# Nanobody design against a Dactylosporangium GNAT family protein

The target was a GNAT family protein from Dactylosporangium.

Target sequence: MVDAVPLPAPVPLPGGATLRPLELADAAALLDVQERNREHLRRATPMQPDSFWTLDGQRDRLETQVGRNLAGEALGCAIVRDGRILGCVTLSGIVRGPFRSTSLGYWIDAAEQGKGLTSAAVAAACRLADEHLGLHRIEASTNVDNLASQRVLARNGFERIGAARDYLFLDGAWRDSLLFQRILNDRQPAAGSA

Starting nanobody, numbered sequentially like the target: QVQLVESGGGLVQAGGSLRLSCAASGSISRINLFGWYRQAPGKQRELVATIYSNGHALYADSVKGRFTISRDNAKNTVYLQMNSLKPEDTAVYYCRHRDLDTDDGPPYWGQGTQVTVSS

Co-folded model of the target and the binder:
Amino acid sequence: MVDAVPLPAPVPLPGGATLRPLELADAAALLDVQERNREHLRRATPMQPDSFWTLDGQRDRLETQVGRNLAGEALGCAIVRDGRILGCVTLSGIVRGPFRSTSLGYWIDAAEQGKGLTSAAVAAACRLADEHLGLHRIEASTNVDNLASQRVLARNGFERIGAARDYLFLDGAWRDSLLFQRILNDRQPAAGSA
Amino acid sequence: QVQLVESGGGLVQAGGSLRLSCAASGSISRINLFGWYRQAPGKQRELVATIYSNGHALYADSVKGRFTISRDNAKNTVYLQMNSLKPEDTAVYYCRHRDLDTDDGPPYWGQGTQVTVSS
């Protein structure tokens, strides 16, 4: 049996929103928000197969994400308000032991930009990485021209650690990225807790 | 490639019990799920219960408290214990499996086993 990490309790966000782990029942809400934001998200997300834009495809993706969450190999969360999904925040690439790090990704509904919600959700994700997952370090990357995301990271105490040429294949080309990290704590890992 | 074989279906009186089994063979990933679905005549196939490789289980509201899904990872076998059966539980029951190591792995289905609950 795969050892499980308990899922975290929902975290309140400003404006009546909540950050919570993704659930299998989220498929329709995810399809709706991603379809409405298809062009908005295209430049910052990997190319998606045709099945991505179907309800069954979203259900399959959620089955995978929920499984990874339950296994403690990721923590994919939705930003929810009034039964609607406004965006997602994902901790992925979790490596324990002396690295004790994860990668942060997020996106928000275009209609919800400029309201401080993304920054609050990232702050909540950092607390979850630190306190719930027991991690030391969180990293993120963003396109060189994505000033909004860079501001969110800066407001959340991320420091720029470098630039990576041809880092990700997005929107038909290899794109340059800025690399960021945040050190969450100075706790020492317990011996044999790798 | 995963192959699924259901067994344990049959005819039972209302209030009775049945236990379905789903034996899986082939290459099973570390992170995976099994599920039971059912299809009554003239209706769409519906989820009954799902169980992840770590034992976490989810149930449809219509069966909560009456049905229990479990798995034996050593035998790659999934069970559905069905208690307090009702005529509306009559359906063909299908086992479903997905490997969750990839985002887009296709589901595998068994052939189905008939459950008939008489009043």
């Amino acid at each position: 049996m795969v050892d499980a990490v308990p899922l975290p309790a929902p975290v309140p966000l400003p404006g009546g929103a909540t950050l919570r782990p993704l659930e299998l029942a989220d498929a329709a809400a995810l399809l709706d928000v991603q379809e409405r934001n298809r062009e908005h998200l295209r430049r910052a997300t990997p190319m998606q197969p045709d099945s991505f834009w179907t309800l069954d495809g979203q259900r399959d993706r959620l089955e995978t994400q929920v499984g990874r969450n339950l296994a403690g190999e990721a923590l994919g969360c939705a930003i929810v308000r009034d039964g609607r999904i406004l965006g997602c925040v994902t901790l992925s690439g979790i490596v324990r032991g002396p690295f004790r790090s994860t990668s942060l990704g997020y996106w928000i509904d275009a209609a919800e930009q400029g309201k401080g919600l993304t920054s609050a959700a990232v702050a909540a994700a950092c607390r979850l990485a630190d306190e719930h997952l027991g991690l030391h370090r969180i990293e993120a990357s963003t396109n060189v021209d994505n000033l909004a995301s860079q501001r969110v990271l800066a407001r959340n105490g991320f420091e720029r650690i470098g630039a990576a040429r041809d880092y990700l294949f997005l929107d038909g080309a290899w794109r340059d990225s800025l690399l960021f990290q945040r050190i969450l704590n100075d706790r020492q890992p317990a011996a044999g807790s790798a | 490639q995963v192959q699924l074989v259901e067994s344990g279906g049959g005819l039972v009186q209302a209030g009775g019990s049945l236990r379905l089994s789903c034996a899986a063979s082939g290459s099973i990933s570390r992170i995976n799920l099994f599920g039971w679905y059912r299809q009554a005549p003239g209706k769409q196939r519906e989820l009954v219960a799902t169980i992840y490789s770590n034992g976490h289980a989810l149930y449809a509201d219509s069966v909560k408290g009456r049905f229990t899904i479990s798995r034996d990872n050593a035998k790659n076998t999934v069970y559905l214990q069905m208690n307090s059966l009702k005529p509306e539980d009559t359906a063909v029951y299908y086992c479903r499996h997905r490997d969750l190591d990839t985002d887009d792995g296709p589901p595998y289905w068994g052939q189905g086993t008939q459950v008939t609950v008489s009043s």

All structures were computed, and every verdict on binding is a prediction from a modeled interface, not a measurement.

## 1. Y52H

The binder's Y52, in CDR2, lay against V66, G67 and L70 on a target helix. With histidine there, the variant ranked lower than the starting design, which remained the reference. No reliable pose emerged. The smaller, more polar ring probably covered this nonpolar patch less well.

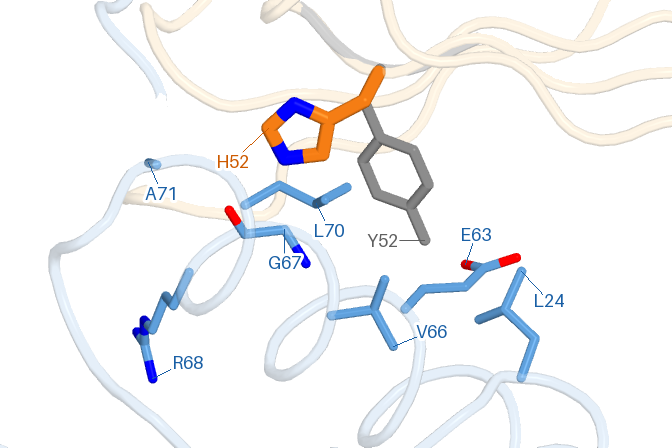
Y52H laid onto the earlier pose, with the old side chain gray, the new one orange and target residues including V66, G67 and L70 blue. Each close-up shows one of several predicted models, with close polar atoms joined by dashes; the description keeps to bonds found in a majority of the models.

## 2. Y52G

This swap removed the binder side chain that covered target V66, G67 and L70 altogether. The variant came out behind in the prediction and could not be placed with confidence. Glycine presumably left the patch bare and loosened the loop.

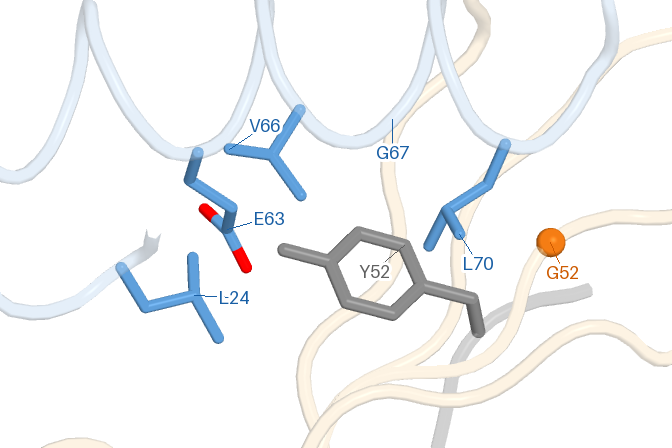
Y52G near target V66, G67 and L70.

## 3. I31Q/S53K/R96N/R98D

In the binder, I31 of CDR1 rested on target A71 and E73, and S53 of CDR2 grazed target V2. In CDR3, R96 formed salt bridges with target D60 and E63, while R98 paired with E63 and hydrogen-bonded to T64 and the D60 backbone. Predicted affinity was far lower, and the pose was uncertain. Losing both arginines and putting an aspartate beside target acids is a plausible cause, though no swap was isolated.

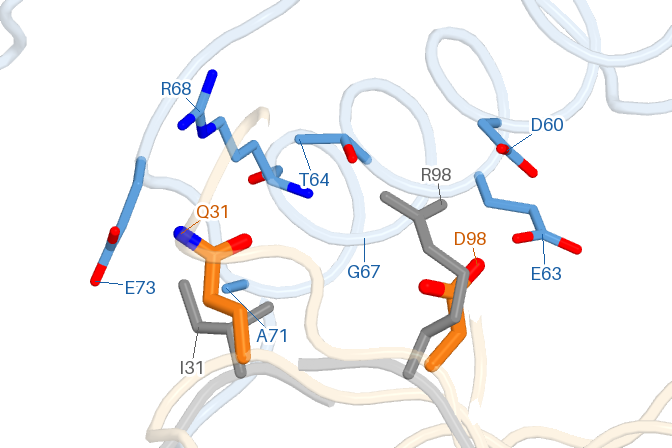
R98D and I31Q laid onto the earlier pose, with target D60, E63, T64, A71 and E73.

## 4. L58N

The binder's L58, in CDR2, touched target L24. The asparagine variant ranked higher and became the reference. N58 still lay against L24, so the contacts do not explain the gain. A polar side chain may simply suit this spot if it is partly exposed to water.

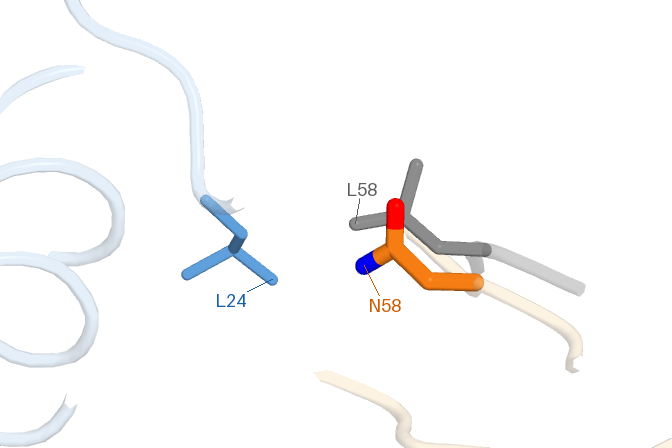
L58N beside target L24.

## 5. R30L/I31K/Y52V/H56L

The binder's R30 formed a salt bridge with target E73, and I31 contacted G67, A71 and E73. Binder Y52 covered its usual patch, now with a hydrogen bond to the target's E63 backbone, and H56 leaned on target L70. The variant was a far poorer predicted binder, with no dependable pose. It gave up a charge pair and the large ring together, and either loss could have contributed.

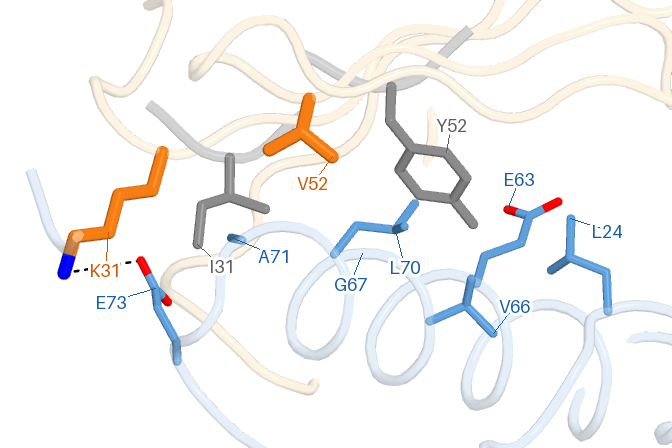
Y52V and I31K with target V66, G67, L70, A71 and E73.

## 6. L33I

The binder's L33, in CDR1, sat against target E63. Its isomer isoleucine ranked worse. The E63 contact persisted, leaving no clear explanation, although branching nearer the backbone may have fitted less well in these surroundings.

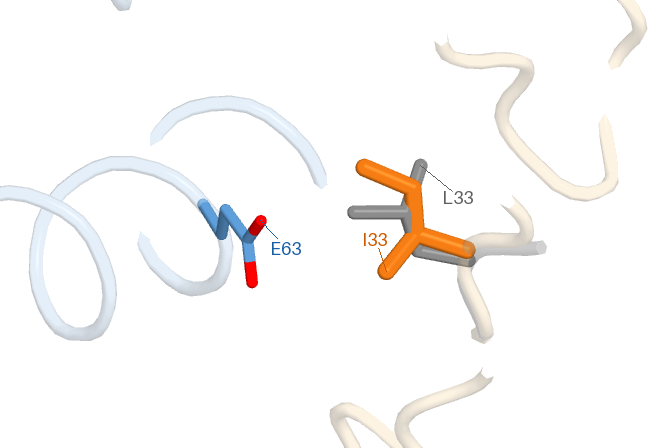
L33I beside target E63.

## 7. Y52F

This swap removed only the hydroxyl of binder Y52, which covered target V66, G67 and L70 and hydrogen-bonded to the E63 backbone. Predicted affinity was higher, and the variant became the reference. F52 lost the hydrogen bond but kept the patch and also reached target L24. Taken with histidine and glycine, this suggests that the site favored a large nonpolar ring and did not need the hydroxyl.

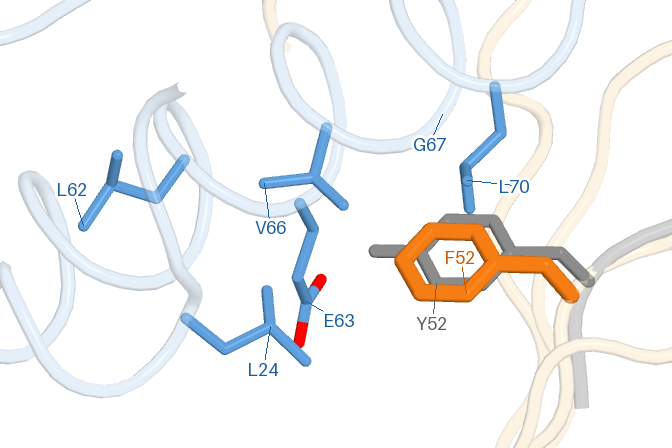
Y52F among target L24, V66, G67 and L70.

## 8. T102S

The binder's T102, in CDR3, only brushed target R68. With serine the ranking was essentially unchanged, and the reference was kept. S102 was just as marginal a contact, so the threonine methyl group apparently did little.

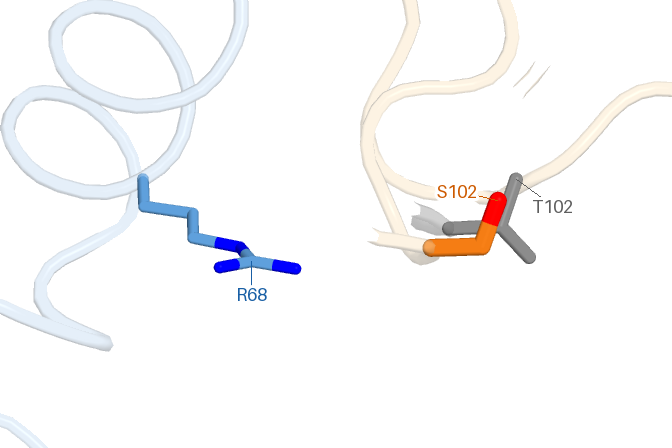
T102S near target R68.

## 9. L100Y

The binder's L100, in CDR3, nestled against target E63 and T64. Tyrosine came out far behind in the prediction, and no trustworthy pose was found. The long, rigid ring may have been too bulky for the space against the helix.

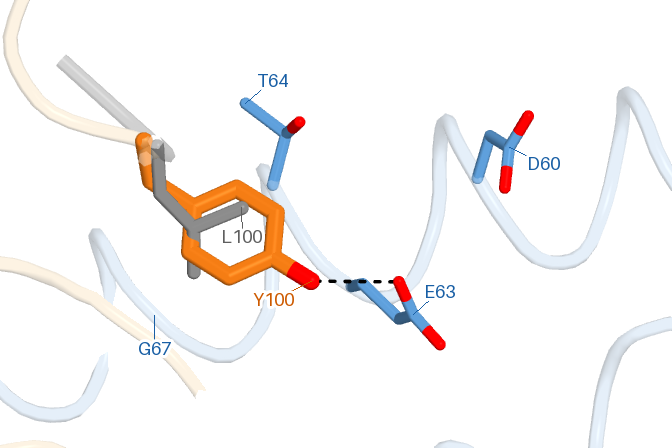
L100Y with target D60, E63, T64 and G67.

## 10. R30G/R96T/L100V/D101I

Binder R30 paired with target E73 and touched V2, R96 bridged to D60 and E63, and L100 contacted E63 and T64. Binder D101, in CDR3, sat near the like charge of target E73. The variant ranked far lower and lacked a convincing pose. Any relief of repulsion was probably outweighed by the lost salt bridges and the shorter side chain at 100.

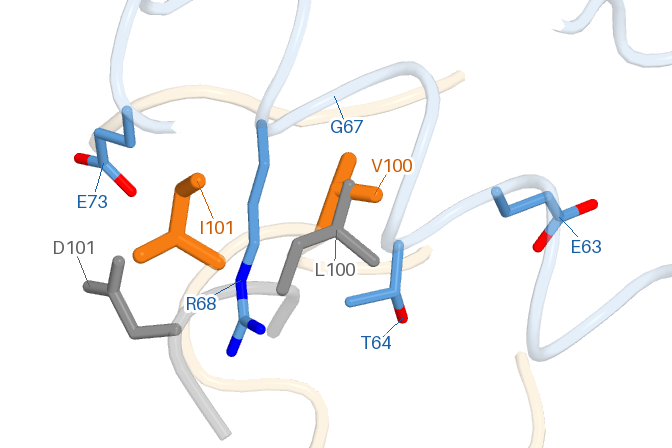
L100V and D101I with target E63, T64, R68 and E73.

## 11. H56Y

The binder's H56, in CDR2, rested on target L70. Tyrosine came out about level in the prediction, so histidine stayed. Y56 made the same contact, suggesting that either ring could serve.

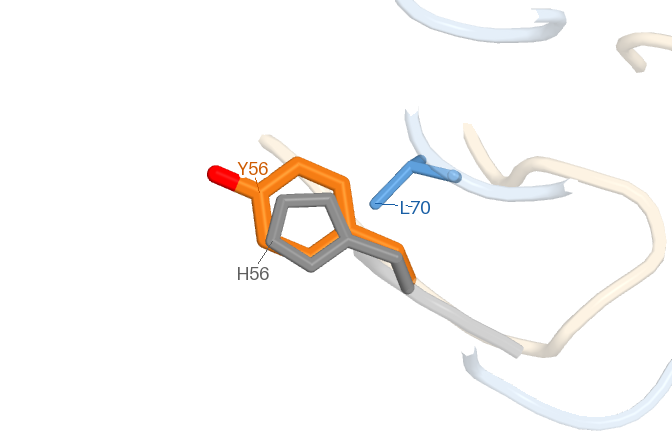
H56Y beside target L70.

## 12. L33I/S53L/R96Q/D101L

In the reference, binder L33 touched target E63, S53 skimmed V2, R96 paired with D60 and E63, and D101 lay near E73. This combination was a much poorer predicted binder. I33 kept its contact, and binder L100 and L101 gained backbone hydrogen bonds to target R68. However, neither L53 nor Q96 held a steady contact, and binder I31 slipped off target G67. The missing R96 salt bridges are a likely cause: every variant that replaced this arginine fell far behind, though always with other swaps present.

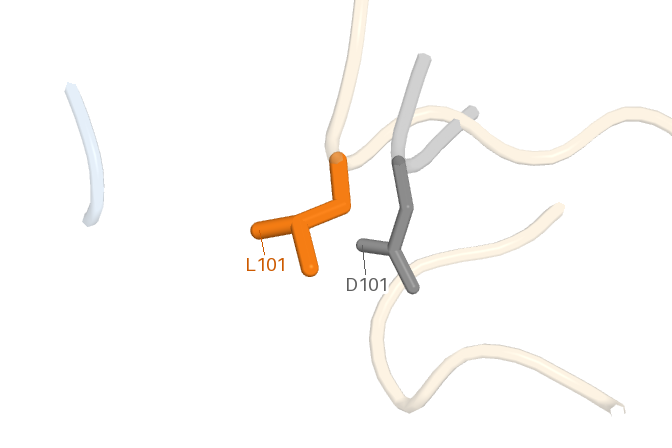
D101L, with no target residue close enough to be drawn.

## 13. L33G

This swap stripped away the binder side chain that lay on target E63. The variant ranked lower. G33 scarcely reached E63, although binder F52 now touched it. Binder L100 also gained a backbone hydrogen bond to target R68, and D101 no longer sat close to E73. These shifts apparently did not make up for the lost leucine packing.

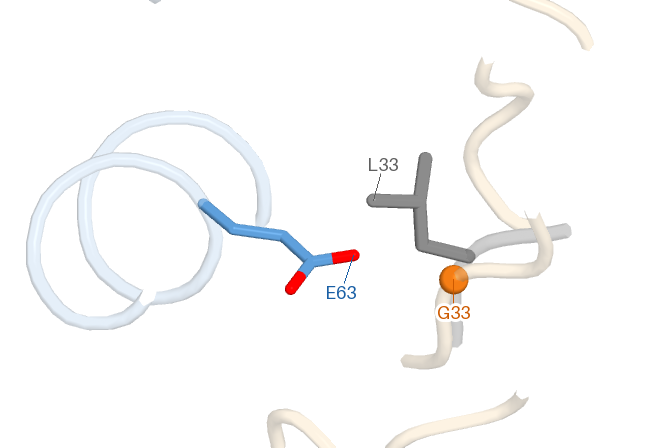
L33G near target E63.

## 14. L33I/S53N/T102S/D104Y

Binder L33 contacted target E63, while S53 and T102 only grazed target V2 and R68, respectively. Binder D104, in CDR3, had no lasting contact. The variant came out ahead in the prediction, and all four swaps entered the reference.

I33 and N53 behaved like their predecessors. S102 made a backbone hydrogen bond to target T64, and Y104 hydrogen-bonded to Q48 and lay on P49 in a target loop. Binder D103 moved its salt bridge from target R68 to R61, R98 lost its bond to T64, and D101 was no longer near E73. CDR3 seems to have resettled, but no single swap can take the credit. On their own, L33I had ranked worse and T102S had been neutral.

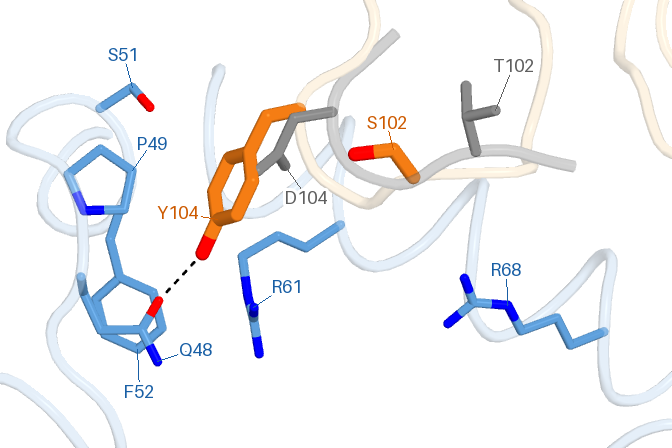
D104Y and T102S with target Q48, P49, R61 and R68.

## 15. D99N/P107A

Neither D99 nor P107, both in the binder's CDR3, made steady contact with the target. The double swap ranked better and became the reference. N99 and A107 also stayed off the target, so contacts do not account for the result. Removing a charge or a rigid proline may have helped the loop adopt its bound shape.

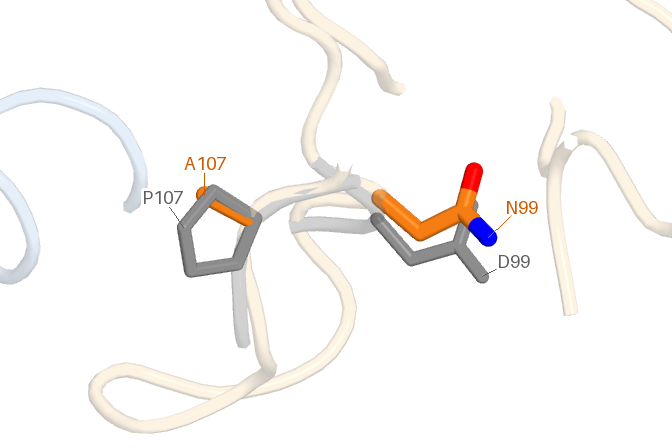
D99N and P107A, with no target residue close enough to be drawn.

## 16. Y104D

Binder Y104 hydrogen-bonded to target Q48 and rested on P49 and R61. Restoring aspartate left predicted affinity about the same, and the reference retained tyrosine. D104 hardly reached P49, while binder D103 regained a salt bridge with target R68. That bridge may have compensated, or the tyrosine's contacts may have been worth less than they appeared.

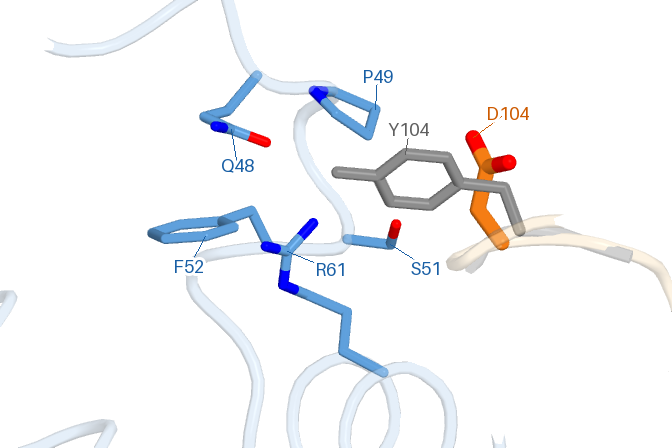
Y104D with target Q48, P49 and R61.

## What the predictions favor

The best design overall was variant 15, carrying L33I/Y52F/S53N/L58N/D99N/T102S/D104Y/P107A. It ranked far higher than the start and had a confidently predicted interface.

Final sequence: QVQLVESGGGLVQAGGSLRLSCAASGSISRINIFGWYRQAPGKQRELVATIFNNGHANYADSVKGRFTISRDNAKNTVYLQMNSLKPEDTAVYYCRHRNLDSDYGPAYWGQGTQVTVSS

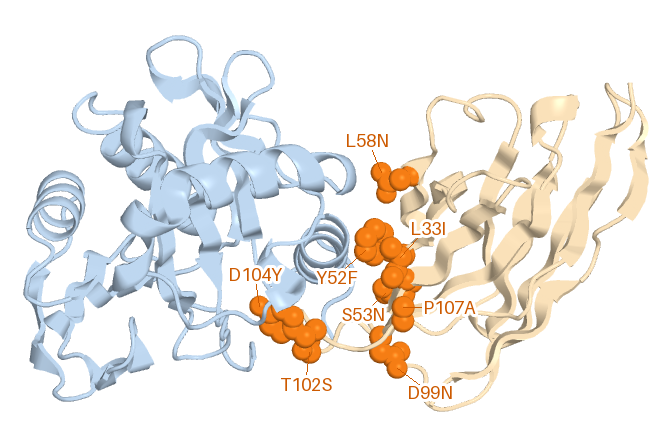
The final complex, with the target pale blue, the binder pale orange and the side chains that differ from the start as orange spheres.

The predictions favored a binder that matched both the nonpolar and the charged parts of the target surface from D60 to E73. The clearest preference was for phenylalanine at binder position 52, covering target L24, V66, G67 and L70. Beside it, histidine or tyrosine served at 56, and asparagine was preferred to leucine at 58. Aliphatic side chains lined the helix: isoleucine at 31, leucine or, in the final combination, isoleucine at 33, and leucine at 100.

Binder R96 and R98 met target D60 and E63, and R30 met E73. These arginines appeared worth keeping, although they were only ever replaced alongside other residues. Binder D103 supplied the opposite charge for target R61 or R68. Positions 102 and 104 tolerated the alternatives tried, and N99 with A107 helped as a pair without touching the target.

The predictions argued against a small or more polar residue at binder position 52, glycine at 33, tyrosine at 100, and combinations that removed the positive charges facing the target's acids.